The nanobody in this work covered a largely hydrophobic surface of a bacterial GIY-YIG domain-containing protein: a stretch of β-sheet, flanked by one helix on one side and the C-terminal helix on the other. Every structure and every effect on binding described here was computed, and none was measured.

Target sequence: MSGEEGYYIYILSCSDGTLYTGSTNNLLARLEKHNQGEGARYTRGRRPVTLVYSEFAASKSDALKRERQIKKMTRAAKLALIK

Starting nanobody: QVQLQESGGGLVQAGGSLRLSCAVSGIIFSKAIMYWYRQAPGKQRELVAIIDRGGNTMYADSAKGRFTISRDNTKNTVYLQMDNLKPEDTAVYYCNAVYGLPQYWGQGTQVTVSS

Folding the sequences together gives this model.
């Protein structure tokens, strides 16, 4: 299936060891944009990035709410989610 | 230790099909995100398909409609079914596992599509 039928919340591991959280309706295309330097200011200087977590949401509203929840987590909590 | 072993590559005529397999040991396979990449001679390695822990699949534009990634968590194996193959699909195909933060790579399997 393509990623166009819903939303993904995702976590990237950056080249400096930090974690980046986002959401998108097309995860593979978004990952490629991050690695091309066109994804976000934060990841541009921290390439390459690797997808380490993804989670499906049926609506944009649910995805945005979940993205905010994950962004508020400590690094330890995000690592527990990834594991 | 973690091992990824690809198989199923070979020579096939254009329009044909191949099924690649990647058997994984040394990790809890059901917790891994699995990837297929490919690399043609003289080109950069490119992402072909992803299947996440929940079985959600994602494809590069070049693969959509022709390739299907799947996983069997009881066999610790990820698959790439490749249909309607074209000469431009000729490449070494690599499986890749992301398990926690580290990633692990297979040695690759050659796919050659003749016209």
């Amino acid at each position: 299936m393509s990623g166009e039928e819903g939303y993904y919340i995702y976590i990237l591991s950056c080249s400096d060891g930090t974690l980046y959280t986002g959401s998108t309706n097309n995860l593979l295309a978004r990952l490629e944009k991050h690695n091309q330097g066109e994804g976000a200011r934060y990841t541009r200087g921290r390439r390459p990035v690797t997808l380490v977590y993804s989670e499906f949401a049926a609506s944009k509203s649910d995805a945005l709410k979940r993205e905010r929840q994950i962004k508020k987590m400590t690094r330890a909590a995000k690592l527990a989610l990834i594991k | 230790q973690v091992q990824l072993q690809e198989s199923g590559g070979g020579l096939v005529q254009a329009g044909g099909s191949l099924r690649l397999s990647c058997a994984v040991s040394g990790i809890i396979f059901s917790k891994a995100i699995m990837y297929w990449y490919r690399q043609a001679p003289g080109k950069q390695r490119e992402l072909v398909a992803i299947i996440d822990r929940g079985g959600n699949t994602m494809y590069a534009d070049s693969a959509k409609g022709r390739f299907t990634i799947s996983r069997d968590n009881t066999k610790n194996t990820v698959y790439l079914q490749m249909d309607n193959l074209k000469p431009e699909d000729t490449a070494v195909y690599y499986c890749n596992a992301v398990y926690g933060l580290p990633q692990y790579w297979g040695q690759g399997t050659q796919v050659t599509v003749s016209s």

Residues are numbered sequentially along each chain, without an antibody numbering scheme. In the starting model, binder I33, Y35, V98 and Q103 met the target strand at T50 to Y53, and binder D52 hydrogen-bonded to target S54. Binder L47, I50, N56 and M58 covered target Y8, L27, L28 and L51, while binder R53 and L101 reached the C-terminal helix. Each step edited the binder and was compared with the incumbent, the best design up to that point.

## Step 1: T57Q

T57Q, in CDR2, was predicted to improve binding. The threonine had only grazed target S2 and Y8, and the longer glutamine still just brushed Y8. Next door, binder M58 gave up its packing on target L28 and settled against Y8. The benefit may have come from that adjustment, since glutamine's own contacts did not explain it. T57Q was carried forward.

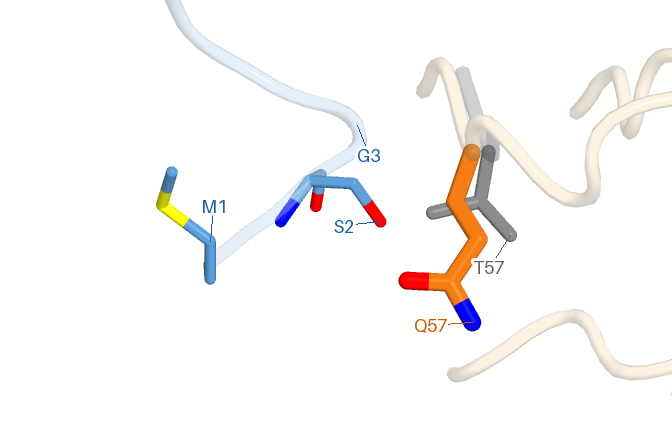
T57Q near target M1, S2 and G3, with the old side chain in gray, the new one in orange and target residues in blue. These views use one predicted model apiece and draw its polar contacts as dashes; a bond that most other predictions lack is treated as absent in the text.

## Step 2: Q57Y

With Q57Y at the same position, predicted affinity decreased sharply. Tyrosine made only glancing contact with target M1 and E4. Binder M58 regained target L28, but binder I50 lost target L51 and binder L101 lost target I82. The bulky ring may have shifted the nanobody enough to loosen hydrophobic packing elsewhere. Glutamine stayed.

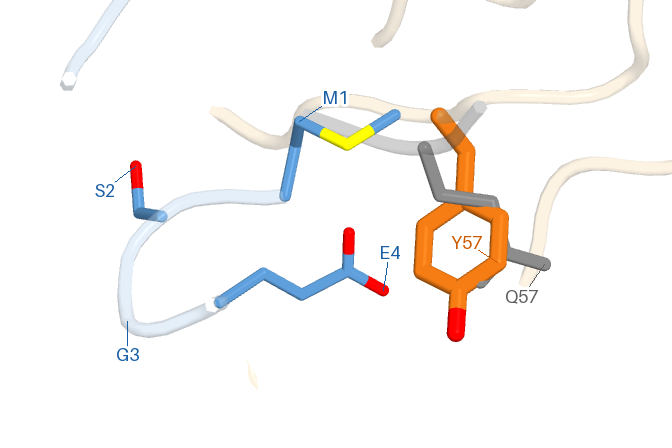
Q57Y beside target M1, S2, G3 and E4.

## Step 3: Q57E

Q57E left predicted binding about the same. Glutamate skimmed target M1 and G3 in place of Y8. It is close to glutamine in size and flexibility, so this peripheral position seemed more sensitive to shape than to an added negative charge. The incumbent was unchanged.

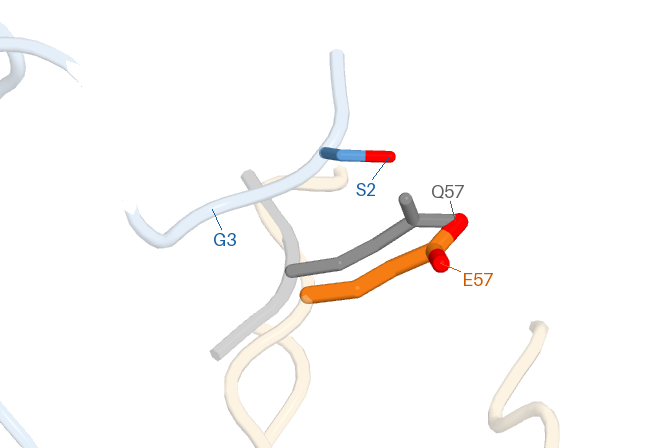
Q57E next to target S2 and G3.

## Step 4: Y35V/G55M

Y35V in CDR1 and G55M in CDR2 were together predicted to stabilize the complex. Y35 had packed on target L51 and hydrogen-bonded to its backbone, whereas valine made no lasting contact. Position 55 stayed off the target as either glycine or methionine. Meanwhile, binder L47 gained packing on target L31, and binder Q103 on target T50. Removing the large ring may have let the surfaces settle closer, although neither edit was tested alone. Both entered the incumbent.

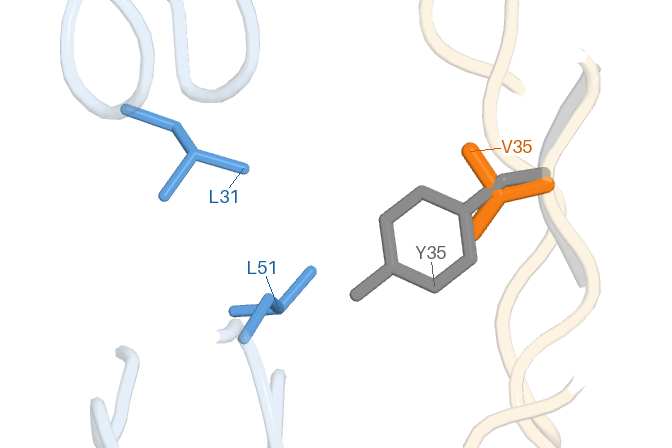
Y35V with target L31 and L51.

## Step 5: L101Y

L101Y, in CDR3, was predicted to impair binding severely. Leucine had nestled among target V52, L79 and I82, where the strand meets the C-terminal helix. The variant could not be placed on the target with confidence, so tyrosine's contacts were unknown. A plausible reading is that this hydrophobic niche suited a compact aliphatic group and could not accommodate a long ring with a polar tip. Leucine was retained.

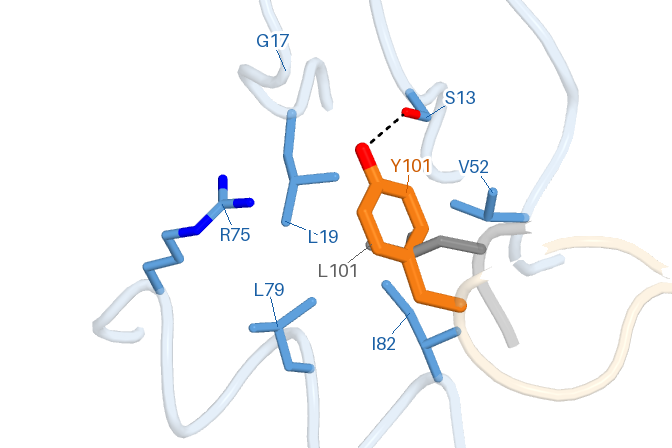
L101Y among target L19, V52, R75, L79 and I82.

## Step 6: I50L/Y59N

The CDR2 pair I50L/Y59N made no appreciable difference to predicted affinity. Leucine packed on target L28 and L51 as isoleucine had, and asparagine, like tyrosine, only grazed L28. Binder L47 lost its contact with target L31. Position 50 appeared to accept either aliphatic isomer, and position 59 to have little use for its ring. Neither edit was adopted.

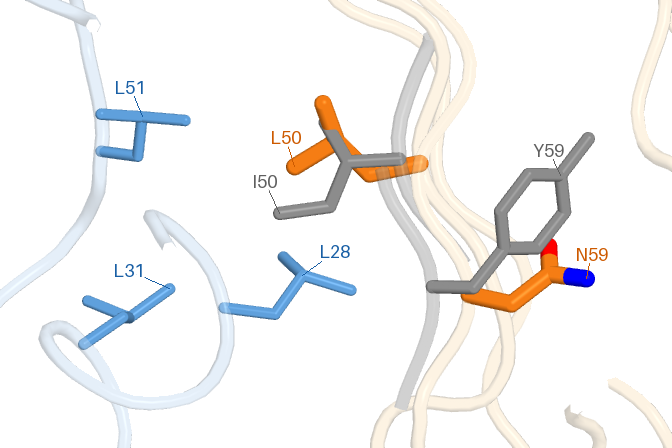
I50L/Y59N facing target L28, L31 and L51.

## Step 7: R53G

The design carrying R53G, in CDR2, was predicted to bind far more weakly. In the incumbent, arginine hydrogen-bonded to the backbone of target L81, I82 and K83. The end of a helix exposes carbonyl oxygens, which are natural partners for a positive guanidinium group. Glycine made no stable contact, and binder I33 also lost target V52 and Y53, while binder I50 lost target L51. Arginine probably anchored the wider interface, and it was kept.

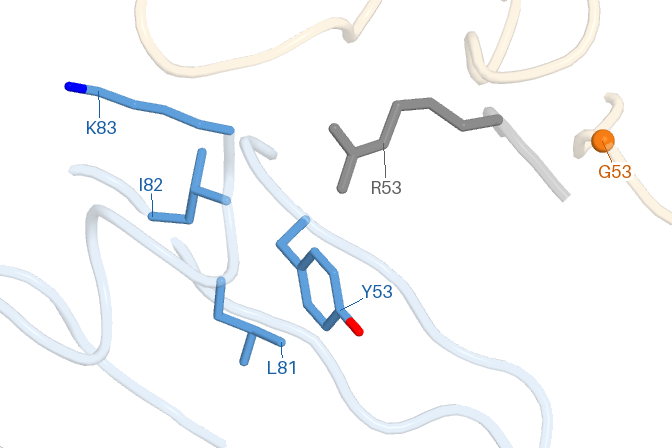
R53G with target Y53, L81, I82 and K83.

## Step 8: I33L

I33L, in CDR1, was predicted to destabilize the complex. Isoleucine had lain across target L51, V52 and Y53, but leucine packed only on L51. Binder V98 also lost target T50, and binder L101 lost target I82. The isomers are similarly hydrophobic, which suggested that isoleucine's branch close to the backbone fitted this strand better. The edit was dropped.

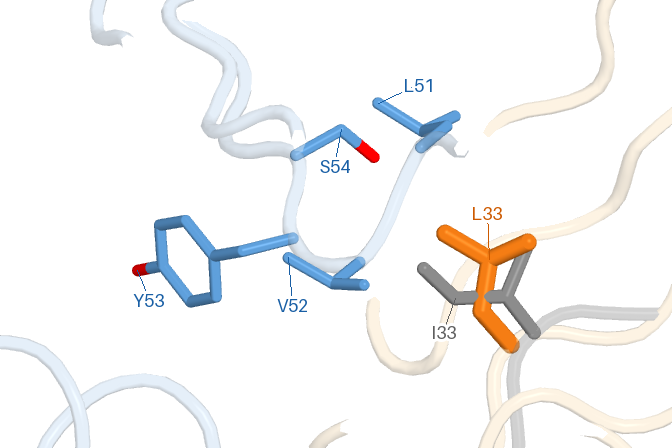
I33L against target L51, V52, Y53 and S54.

## Step 9: M55K

Predicted binding was essentially unchanged by M55K. Neither methionine nor lysine held a contact with the target, consistent with a CDR2 position that could take a long side chain whether neutral or charged. Methionine itself therefore seemed unnecessary for the gain in step 4, though replacing glycine could still have mattered. The incumbent kept M55.

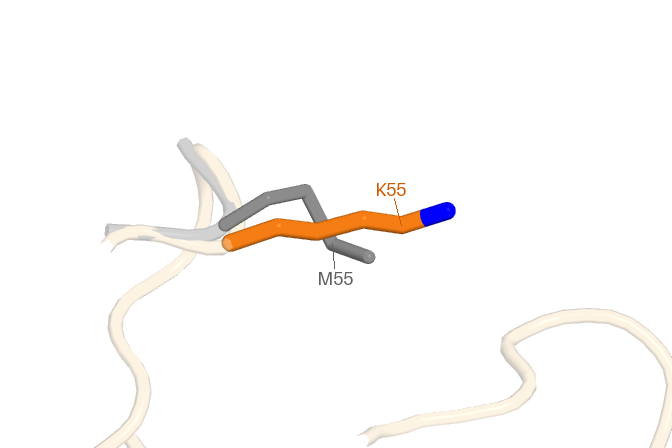
M55K, with no target residue near enough to be drawn.

## Step 10: P102A

Predicted affinity increased with P102A, in CDR3. Neither residue made lasting contact with the target, so direct interactions offered no explanation. Position 102 lies between binder L101 and Q103, both of which touched the target, and lifting proline's backbone constraint may have let them sit more comfortably. P102A joined the incumbent.

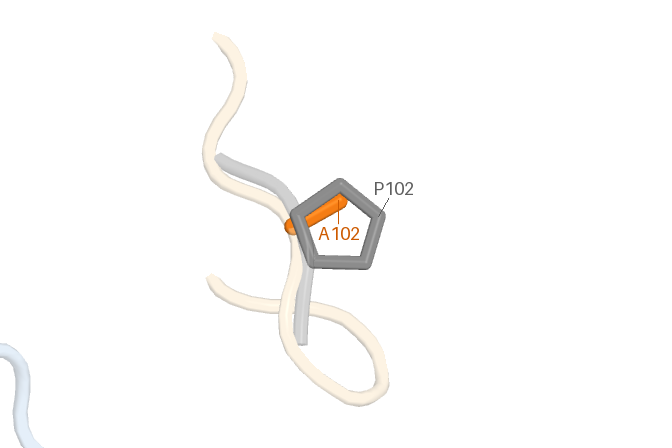
P102A, with no target residue within drawing range.

## Step 11: Q103N

The Q103N variant, also in CDR3, was predicted to bind worse. Glutamine had both hydrogen-bonded to target T50 and packed against it, while asparagine hardly reached it. Asparagine offers the same amide on a chain one methylene shorter, so length was the likely issue. Glutamine remained.

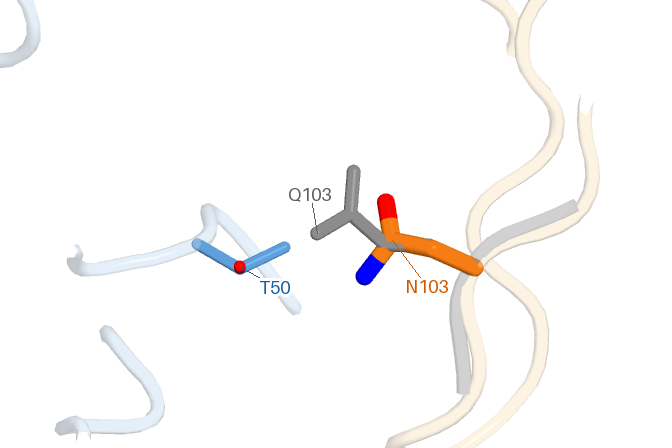
Q103N opposite target T50.

## Step 12: I33S

I33S was predicted to weaken binding greatly. Serine kept none of isoleucine's packing on target L51, V52 and Y53, and a new contact between binder M58 and target L28 did not compensate. A small polar group probably left this part of the strand poorly covered, which would explain a heavier penalty than leucine's. The incumbent stood.

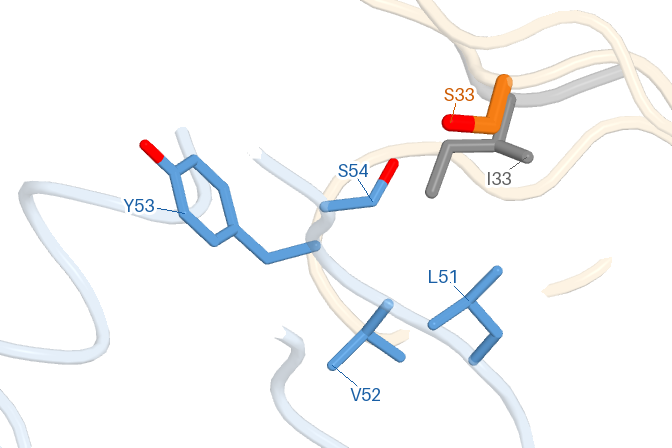
I33S over target L51, V52, Y53 and S54.

## Step 13: K31T/I33L

Combining K31T and I33L in CDR1 was predicted to impair binding. Lysine had brushed target K83, and threonine lost even that. This time leucine did pack on target L51, V52 and Y53, but binder I50 lost target L51 and binder L47 lost target L31, while binder M58 picked up target L28. In both designs with leucine at 33, packing suffered elsewhere, again suggesting a poorer fit. K31T did not rescue it, and both edits were discarded.

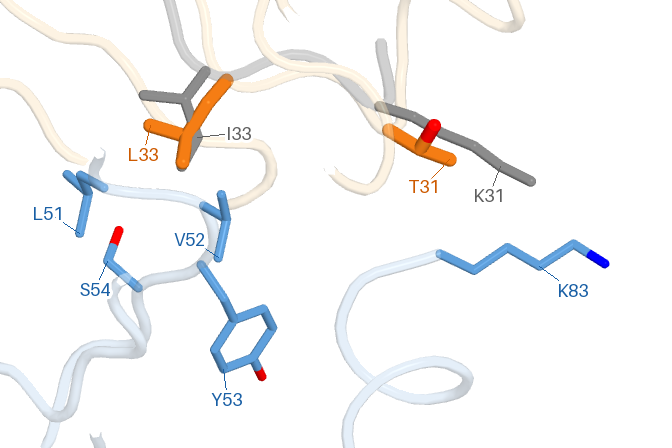
K31T/I33L with target L51, V52, Y53, S54 and K83.

## Step 14: L101K/Q103A

L101K/Q103A was predicted to destabilize the complex drastically. No reliable binding arrangement emerged, so the new residues' contacts could not be read. Lysine would bring a charge into leucine's niche among target V52, L79 and I82, and alanine could not supply glutamine's hydrogen bond to target T50. Either change could have hurt, and their shares could not be separated. Neither was kept.

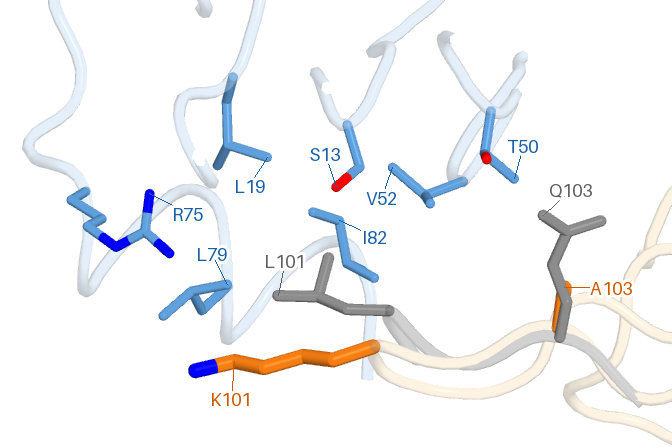
L101K/Q103A laid onto the earlier design's pose, with target T50, V52, R75, L79 and I82.

## Step 15: M58E/G100L

With M58E in CDR2 and G100L in CDR3, the nanobody was predicted to bind more weakly. Methionine had packed on target Y8 and L27. Glutamate hydrogen-bonded to Y8 and packed on Y8 and L28. Glycine had grazed target V52 and I82, whereas leucine packed on target K83. Binder N56 gained target F56, and binder L47 lost target L31. Despite the new contacts, a carboxylate beside leucines may have been costly, as may the loss of glycine's flexibility. The pair was set aside.

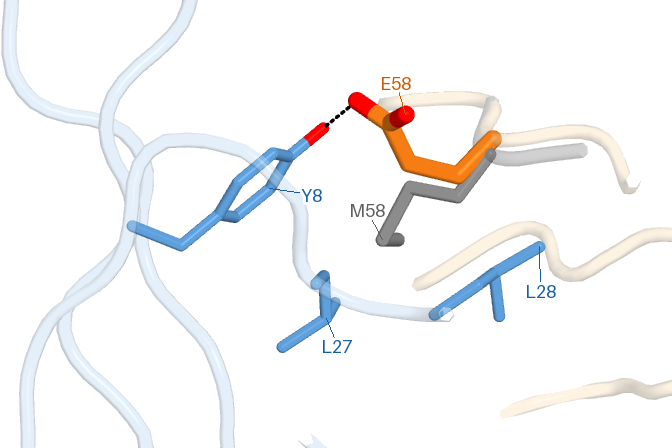
M58E beside target Y8, L27 and L28.

## Step 16: D52E/M58L

A large drop in predicted affinity followed the CDR2 edits D52E/M58L. Glutamate preserved aspartate's hydrogen bond to target S54, and leucine kept target L27 but lost Y8. Binder I33, L47 and I50 also lost target Y53, L31 and L51, respectively. The longer acid may have held the surfaces apart, or leucine may have lacked methionine's reach; the pairing left this unresolved. D52 and M58 stayed.

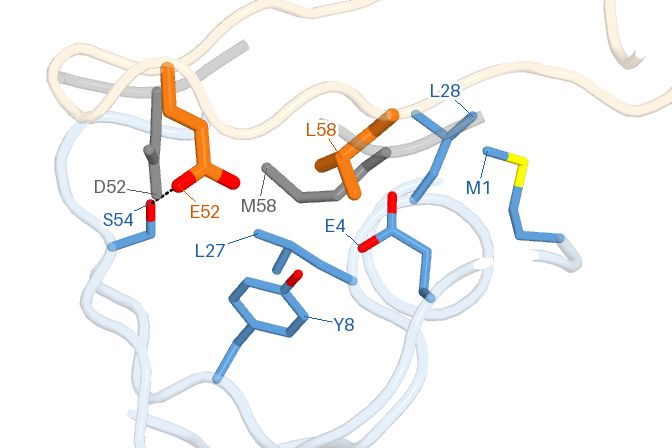
D52E/M58L with target Y8, L27, L28 and S54.

## Step 17: R53E

R53E was predicted to bind much worse. Arginine's hydrogen bonds to the backbone of target L81, I82 and K83 disappeared, and glutamate merely brushed target Y53. A carboxylate cannot donate to carbonyl oxygens and would be disfavored at the negative end of a helix. As with glycine, the lost anchor was the likely cause, and arginine was retained.

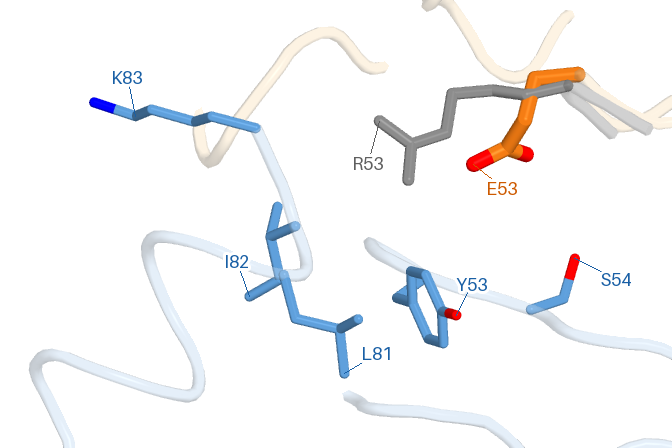
R53E near target Y53, S54, L81, I82 and K83.

## The final design and what the target wants

The best design overall was the incumbent from step 10, carrying Y35V/G55M/T57Q/P102A. It was predicted to bind far more tightly than the starting nanobody, with a confidently modelled interface.

Final nanobody: QVQLQESGGGLVQAGGSLRLSCAVSGIIFSKAIMVWYRQAPGKQRELVAIIDRGMNQMYADSAKGRFTISRDNTKNTVYLQMDNLKPEDTAVYYCNAVYGLAQYWGQGTQVTVSS

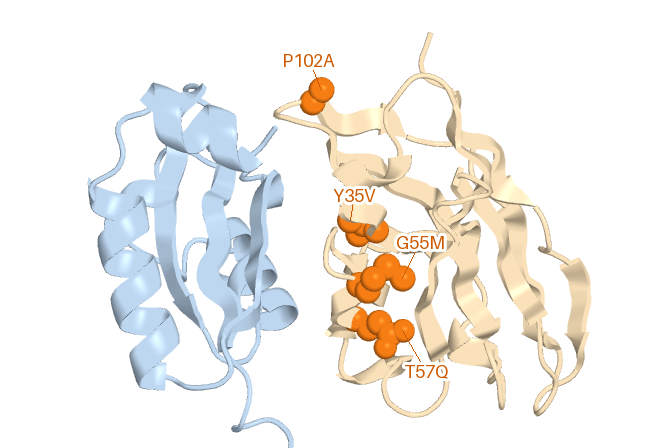
The final complex, with the target in pale blue, the binder in pale orange and the side chains that differ from the start as orange spheres.

The predictions favored well-fitted aliphatic side chains on the target's hydrophobic surface: isoleucine at binder position 33 across target L51 to Y53, leucine at 101 among target V52, L79 and I82, and isoleucine or leucine at 50 against target L28 and L51. They also favored polar groups with enough reach: arginine at binder 53 for the backbone at the end of the target's C-terminal helix, and glutamine at 103 for target T50. Binder D52, on target S54, and M58, on target Y8 and L27, looked worth keeping, although they were only changed in paired edits.

The predicted gains came from positions whose new side chains made little or no contact: glutamine at binder 57, alanine at 102, and valine at 35 together with methionine at 55. The predictions argued against tyrosine at 57 or 101, leucine or serine at 33, a shorter amide at 103, and glycine or glutamate at 53.